# Interface edits in a minibinder against a FeoA family protein

The target is a FeoA family protein from Methanococcales.

Target sequence: MESILSKNPGSYTVLEVNGGVCRKFYELGIIPGCKITLLNKSRGPLLVRIGNCKIAIGRGMADKIMVK

Starting binder sequence: SRMRALRALARAAVEALEAGRVTFEGVARELRRKAREVGLSERDAEKNARLLRKNFPDFLEAYREYGGEIARSYLDVLFIPNSND

This is the structural model for those sequences.
Amino acid sequence: MESILSKNPGSYTVLEVNGGVCRKFYELGIIPGCKITLLNKSRGPLLVRIGNCKIAIGRGMADKIMVK
Amino acid sequence: SRMRALRALARAAVEALEAGRVTFEGVARELRRKAREVGLSERDAEKNARLLRKNFPDFLEAYREYGGEIARSYLDVLFIPNSND
Repeated sequence: MESILSKNPGSYTVLEVNGGVCRKFYELGIIPGCKITLLNKSRGPLLVRIGNCKIAIGRGMADKIMVK
Repeated sequence: SRMRALRALARAAVEALEAGRVTFEGVARELRRKAREVGLSERDAEKNARLLRKNFPDFLEAYREYGGEIARSYLDVLFIPNSND
């Protein structure tokens, strides 16, 4: 099971959040069963889409998001 | 509200970059000024300035790679309190 940090751009389903779904993840909608789309990776932040929102997340946060 | 005020800080930080300030110190000055303007406590302002300092290279990267709107989203996310707040 790999985090979204390890993936190429594409669409994935969140399997679990390492360390549990805290308020920040919940408010962003990053919870098991939800779709997350990796749009691009820079050397730092990842550009993702969740629902209708495009946001940049740090690599540490991305490494907690386990996907399939 | 507090979340609205925190989002105002993120916007102020991006506006500082757009105005040509490229250092943490220059951006943080504008962030702290906005915090006073929107009524955030000194504690919240200091917490978010420390977060900005730790993450300033990534904030700049988001701005340069993806533009101001996405860079603001990076700070919006960064400034969301954890469940223990």

All structures and effects described here are computed, not measured by experiment.

## 1. E61S+E65A+I70V

In the starting binder, the first incumbent, E61 and E65 of helix 3 rest against target S42, with E61 also meeting P45. I70 of helix 4 contacts target L47, K54 and A56. With E61S+E65A+I70V, predicted affinity falls sharply. S61 only grazes the target, A65 disengages and V70 loses target K54, although binder Y66 gains a hydrogen bond to the target P45 backbone. Shortening three side chains together probably removes too much packing.

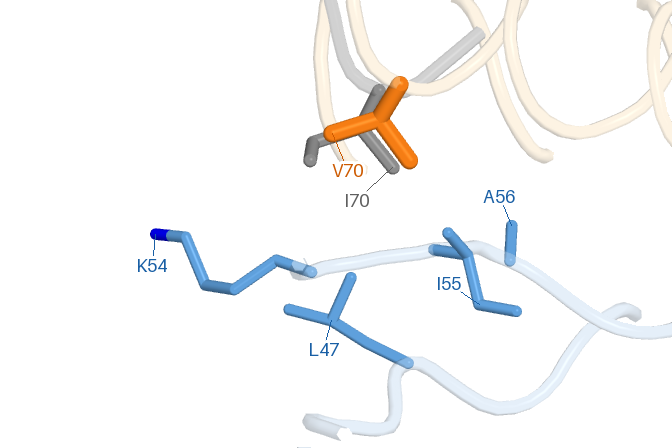
I70V, with the old side chain in gray, the new one in orange, and target L47, K54, I55 and A56 in blue. Each close-up shows one of several predicted models, with close polar atoms joined by dashes; the discussion ignores those that don't recur across predictions.

## 2. P57G

P57G replaces a helix 3 proline that has no stable contact with the target. Predicted affinity is essentially unchanged, and the incumbent stays. G57 makes no contact either. Binder E61 gains hydrogen bonds to target S42 and the R43 backbone, perhaps offsetting packing lost by binder E61 and E65.

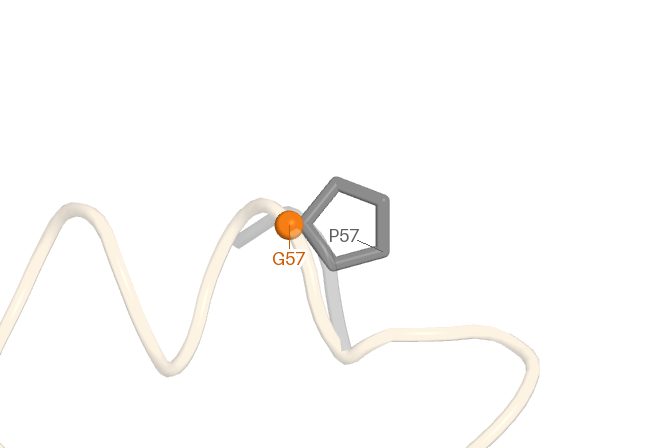
P57G, with no target residue near enough to draw.

## 3. E18R+V77F+S83E

Binder V77 sits against target L28 and M61, and its backbone hydrogen-bonds to target K24. Binder S83 brushes target R23, while E18 has no lasting contact. The modelled interface deteriorates severely under E18R+V77F+S83E, and the binder cannot be placed reliably. A phenyl ring may overfill the space that valine occupies, but this step does not separate the edits.

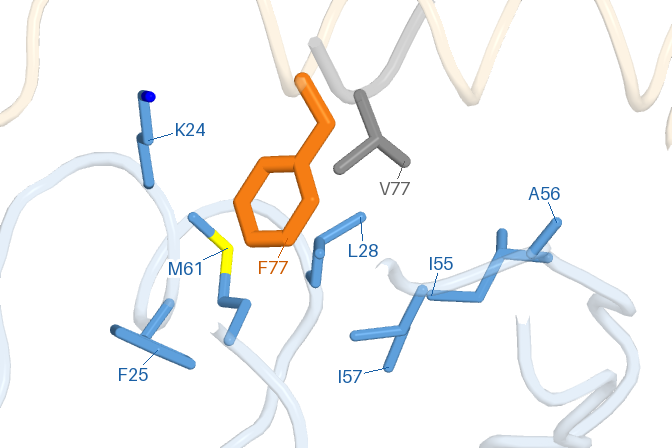
V77F among target residues including K24, F25, L28 and M61.

## 4. I70V

On its own, I70V removes one carbon from the side chain lying against target L47, K54 and A56. The variant underperforms in silico. V70 keeps L47 and A56 but no longer reaches K54, and the contacts of binder E61 and E65 shift as in step 2. Reduced packing is a plausible cost, at least in this sequence background.

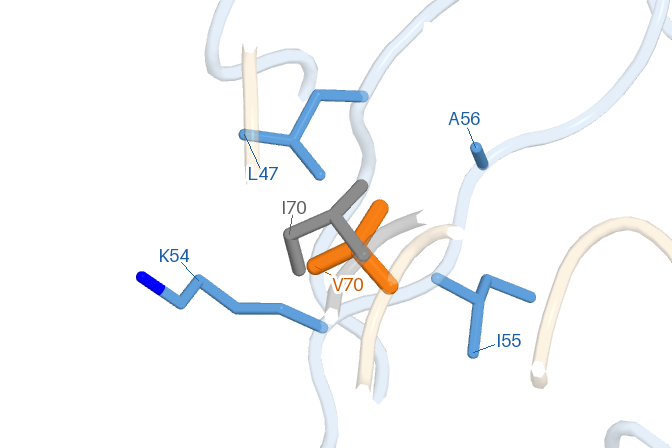
I70V beside target L47, K54, I55 and A56.

## 5. S73M

Binder S73 contacts target I55 and hydrogen-bonds to the backbone of A56 in the same strand. S73M is predicted to diminish binding greatly. Methionine loses that bond and only skims target C53, K54 and I55. The position appears to need a small, polar side chain that lets helix 4 approach the strand closely.

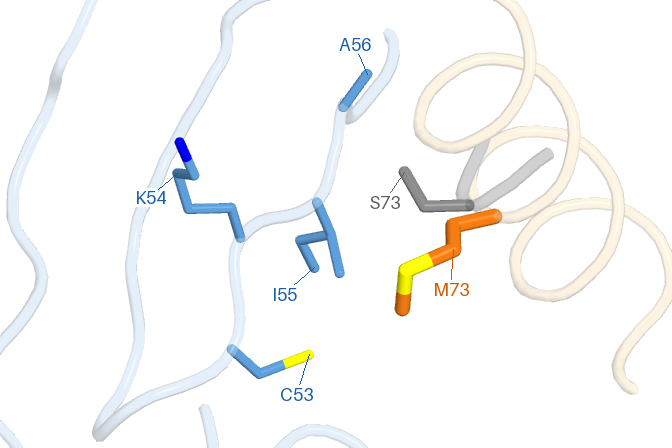
S73M beside target C53, K54, I55 and A56.

## 6. A62K

A62K puts a long, charged side chain where the binder's alanine lightly touches target P45. Predicted affinity drops steeply, and no dependable binding arrangement emerges. Lysine is probably too large or too polar for the space beside the proline ring.

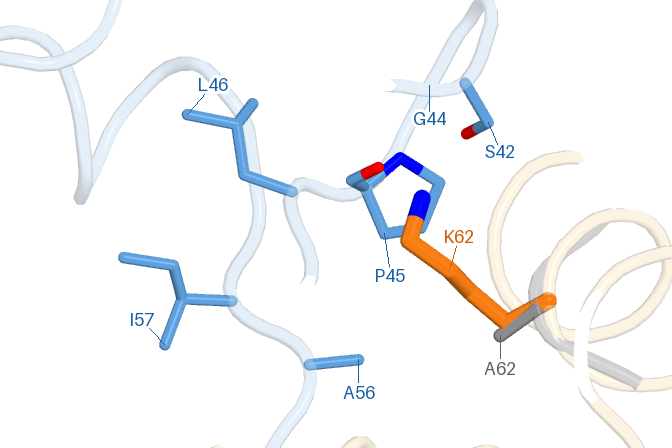
A62K laid onto the incumbent's pose, near target residues including G44, P45 and A56.

## 7. Y74M

Y74M exchanges an aromatic ring lying against target P45 and A56 for a flexible hydrophobic chain. The variant performs about as well in silico as the incumbent, which is retained. M74 keeps only A56, binder E65 leaves target S42, and binder V77 loses its backbone bond to target K24. New contacts may compensate, as binder D58 meets target G44 and G58 and hydrogen-bonds to the R59 backbone.

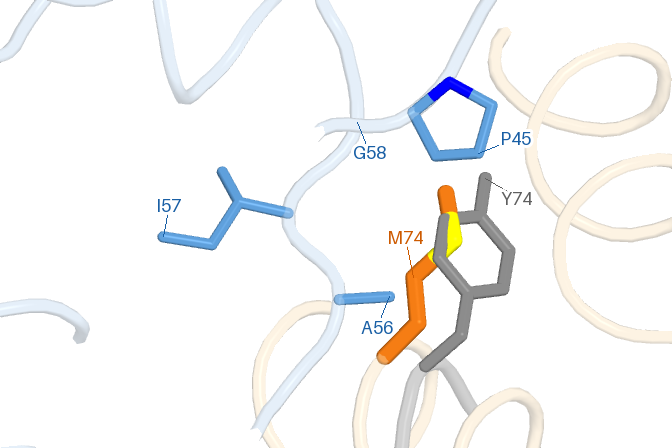
Y74M beside target P45, A56, I57 and G58.

## 8. Y66Q+V77K+I80W

Binder Y66 contacts target N40, S42 and L47 and hydrogen-bonds to the S42 backbone. Binder V77 and I80 both touch target L28 and bond to K24 through their backbones. Y66Q+V77K+I80W underperforms badly in silico, leaving the binder's position uncertain. Losing a ring, placing a charge on a hydrophobic patch and adding bulk could each contribute.

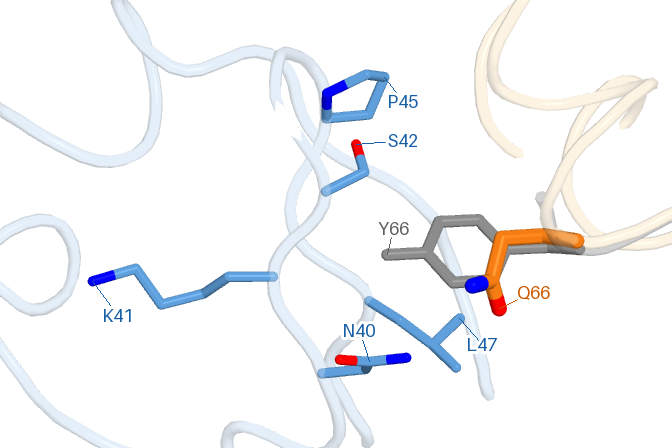
Y66Q laid onto the incumbent's pose, with target N40, K41, S42, P45 and L47.

## 9. Y66V

Y66V alters only the tyrosine that spans target N40, S42 and L47. Predicted affinity falls a long way, and the complex has no well-defined geometry. Valine is hydrophobic but lacks tyrosine's reach and hydroxyl group, which suggests that one or both help anchor helix 3.

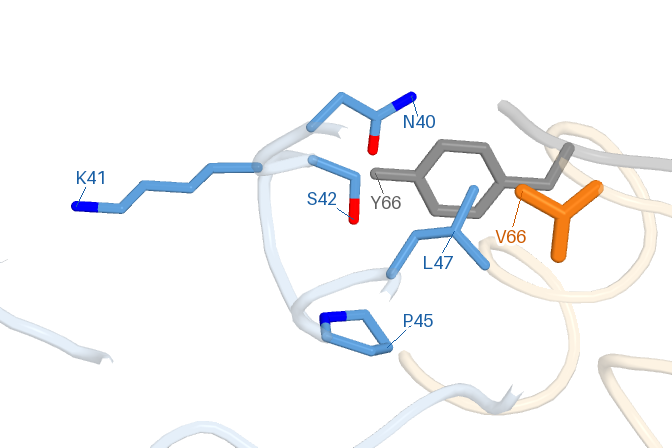
Y66V beside target N40, K41, S42, P45 and L47.

## 10. A10S+E61S+E69R

Of the binder residues changed by A10S+E61S+E69R, only E61 engages the target, at S42 and P45. The modelled interface holds roughly level, and the edits are not adopted. None of the new residues makes a persistent contact. E61 therefore seems dispensable, so E61S alone is unlikely to explain step 1.

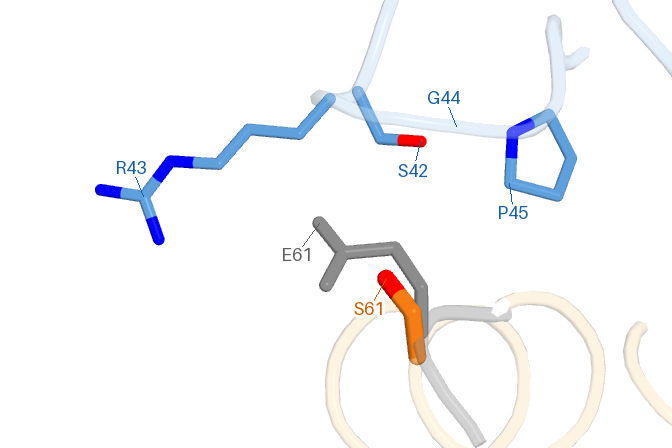
E61S beside target S42, R43, G44 and P45.

## 11. Y66L+I70M+L78D

Binder Y66 and I70 share target L47 among their contacts, while the backbone of binder L78 hydrogen-bonds to target K24. Y66L+I70M+L78D is predicted to diminish binding severely, and no trustworthy placement results. Losing the tyrosine may be enough, given step 9, though aspartate is also a poor helix former and could unsettle helix 4.

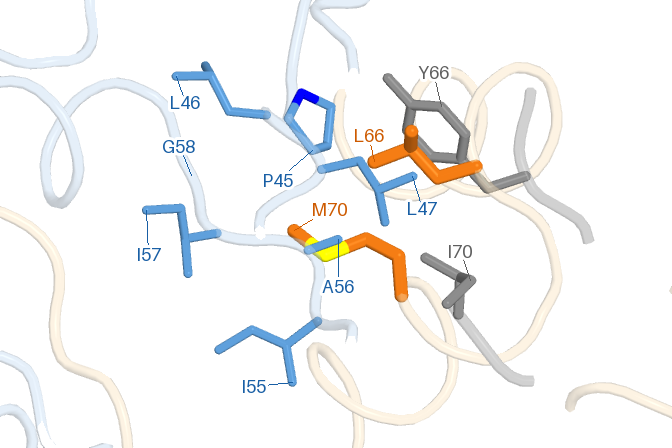
Y66L+I70M laid onto the incumbent's pose, near target residues including P45, L47, I55 and A56.

## 12. P81V

P81V replaces a proline near the end of helix 4 that makes only glancing contact with target R23 and K24. Predicted affinity rises, and the variant becomes the incumbent. V81 settles against target V21, F25 and M61. Binder M3 also gains contact with target E27, and binder S83 hydrogen-bonds to target K24. Covering the hydrophobic patch apparently outweighs the loss of binder E65, Y66 and V77 interactions with target S42, N40 and K24, respectively.

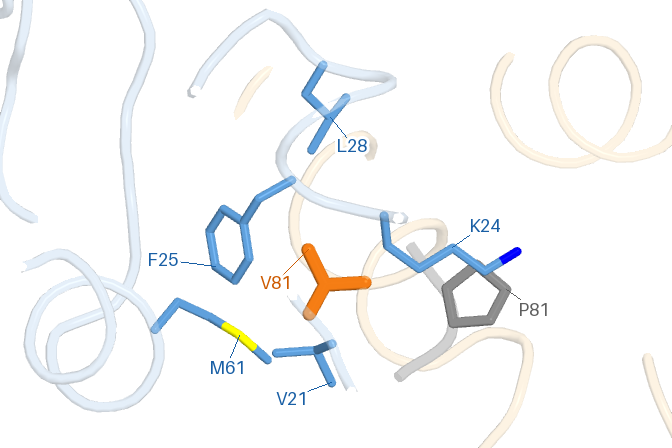
P81V, with the old binder laid onto the new pose, beside target V21, K24, F25, L28 and M61.

## 13. V81M

V81M lengthens the side chain now seated on target V21, F25 and M61. The modelled interface deteriorates sharply. M81 keeps F25 and M61 but trades V21 for K24 and L28. Binder I80 loses target L28, while binder V77 gains target I57. The patch seems to suit a compact, branched residue, with a longer one displacing its neighbour.

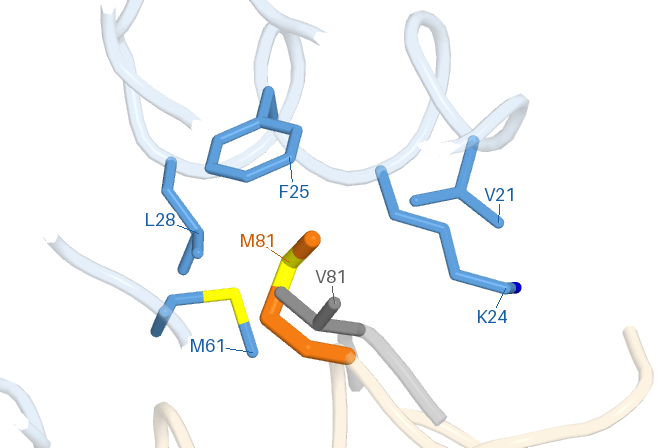
V81M beside target V21, K24, F25, L28 and M61.

## 14. A62V

In the incumbent, A62 just reaches target P45 and A56. A62V is predicted to boost binding and is carried forward. Valine makes firm contact with both residues, and binder L78 gains target M61, although binder I70 loses target A56. Together with step 6, this suggests a small nonpolar gap that accepts two extra methyl groups but not a lysine.

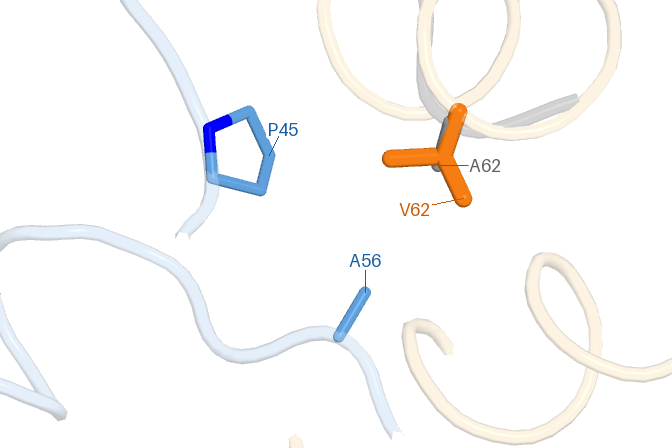
A62V beside target P45 and A56.

## 15. D58L

D58L substitutes a hydrophobic residue for the aspartate resting on target P45. Predicted affinity falls. L58 only brushes target G44 and P45, and binder L78 loses target M61. Leucine may fit this loop less well, adding nonpolar surface without burying it.

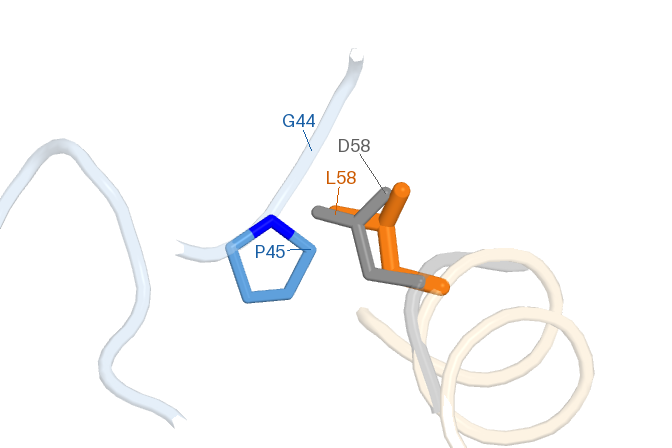
D58L beside target G44 and P45.

## 16. E61K

E61K reverses the charge of a binder residue that now merely skirts target S42, G44 and P45. Predicted affinity hardly moves, so the incumbent stands. K61 lies just as loosely by target S42, R43 and G44. As in step 10, the position appears to contribute little.

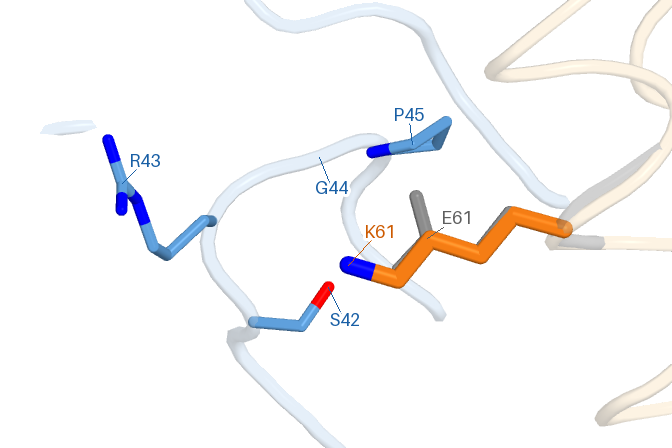
E61K beside target S42, R43, G44 and P45.

## 17. A16M+V22S+I70V

Binder A16 and V22 have no stable target contacts, while I70 now touches target L47 and K54. A16M+V22S+I70V outperforms the incumbent in silico and replaces it. V70 contacts target L47 and A56, binder V77 picks up target M61, and M16 and S22 remain off the interface. Since I70V was unfavorable in step 4, the gain may reflect the other two edits or the background containing V62 and V81. The contacts do not settle which.

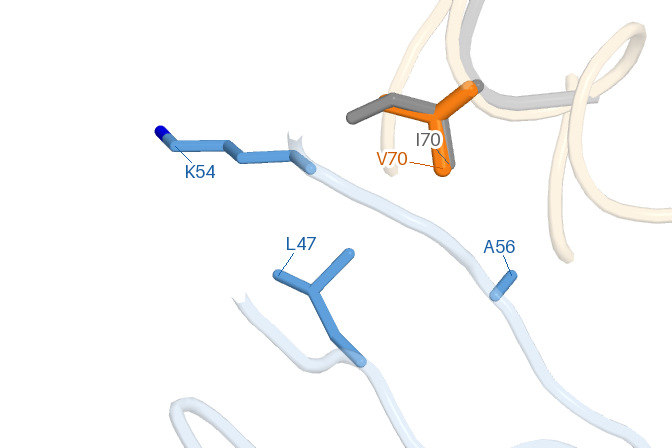
I70V beside target L47, K54 and A56.

## 18. S83E

S83, in the binder's C-terminal loop, hydrogen-bonds to target K24. S83E places a negative charge next to that lysine. The modelled interface deteriorates. E83 lies against K24 and forms a salt bridge with it, but binder V77 loses target M61. A probably exposed ion pair may not repay the disturbance to hydrophobic packing.

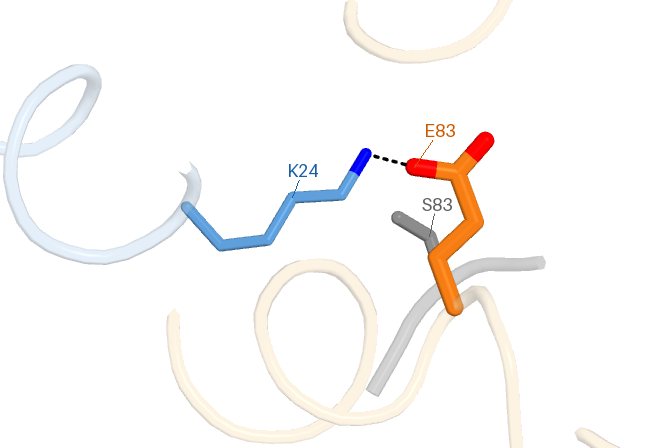
S83E beside target K24.

## 19. S83H

S83H introduces an imidazole ring in place of the serine hydroxyl at the same contact with target K24. Predicted affinity falls steeply. H83 scarcely reaches K24, and the hydrogen bond disappears. Both substitutions of this bonded serine suggest that a small polar residue fits best.

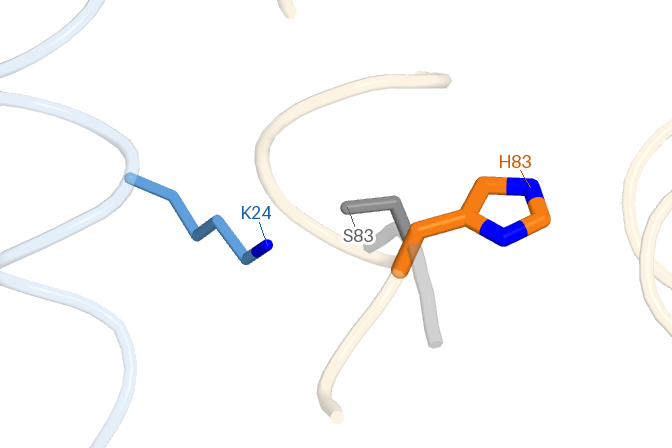
S83H beside target K24.

## Final design and target preferences

The best design is the incumbent from step 17, carrying A16M+V22S+A62V+I70V+P81V. It far outperforms the starting binder in silico, and its interface is predicted with confidence.

Final binder sequence: SRMRALRALARAAVEMLEAGRSTFEGVARELRRKAREVGLSERDAEKNARLLRKNFPDFLEVYREYGGEVARSYLDVLFIVNSND

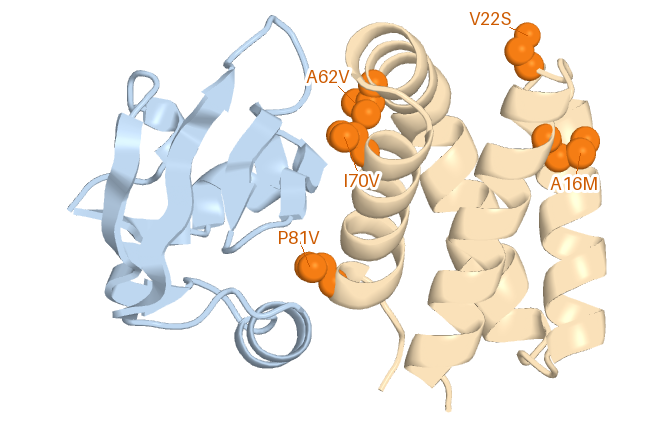
The final complex, with the target in pale blue, the binder in pale orange and side chains that differ from the start as orange spheres.

The predictions favor closely fitted hydrophobic side chains on two target surfaces. On the patch formed by target V21, F25, L28 and M61, binder V77, L78, I80 and V81 supply the packing, with valine preferred at 81 over proline or methionine. Around target P45, L47 and A56, the favored binder residues are valine at 62, tyrosine at 66 and a branched aliphatic residue at 70, whose best size may depend on context. Position 74 accepts tyrosine or methionine.

Polar contacts complete the modelled interface. Binder S73 hydrogen-bonds to the target A56 backbone, Y66 to target N40 and S83 to target K24, which also forms a salt bridge with binder D85. Aspartate is preferred to leucine at binder position 58, whereas 57 and 61 tolerate the changes tried. The predictions argue against removing Y66, placing long side chains at 62 or 81, and enlarging the serines at 73 or 83, even to gain a salt bridge.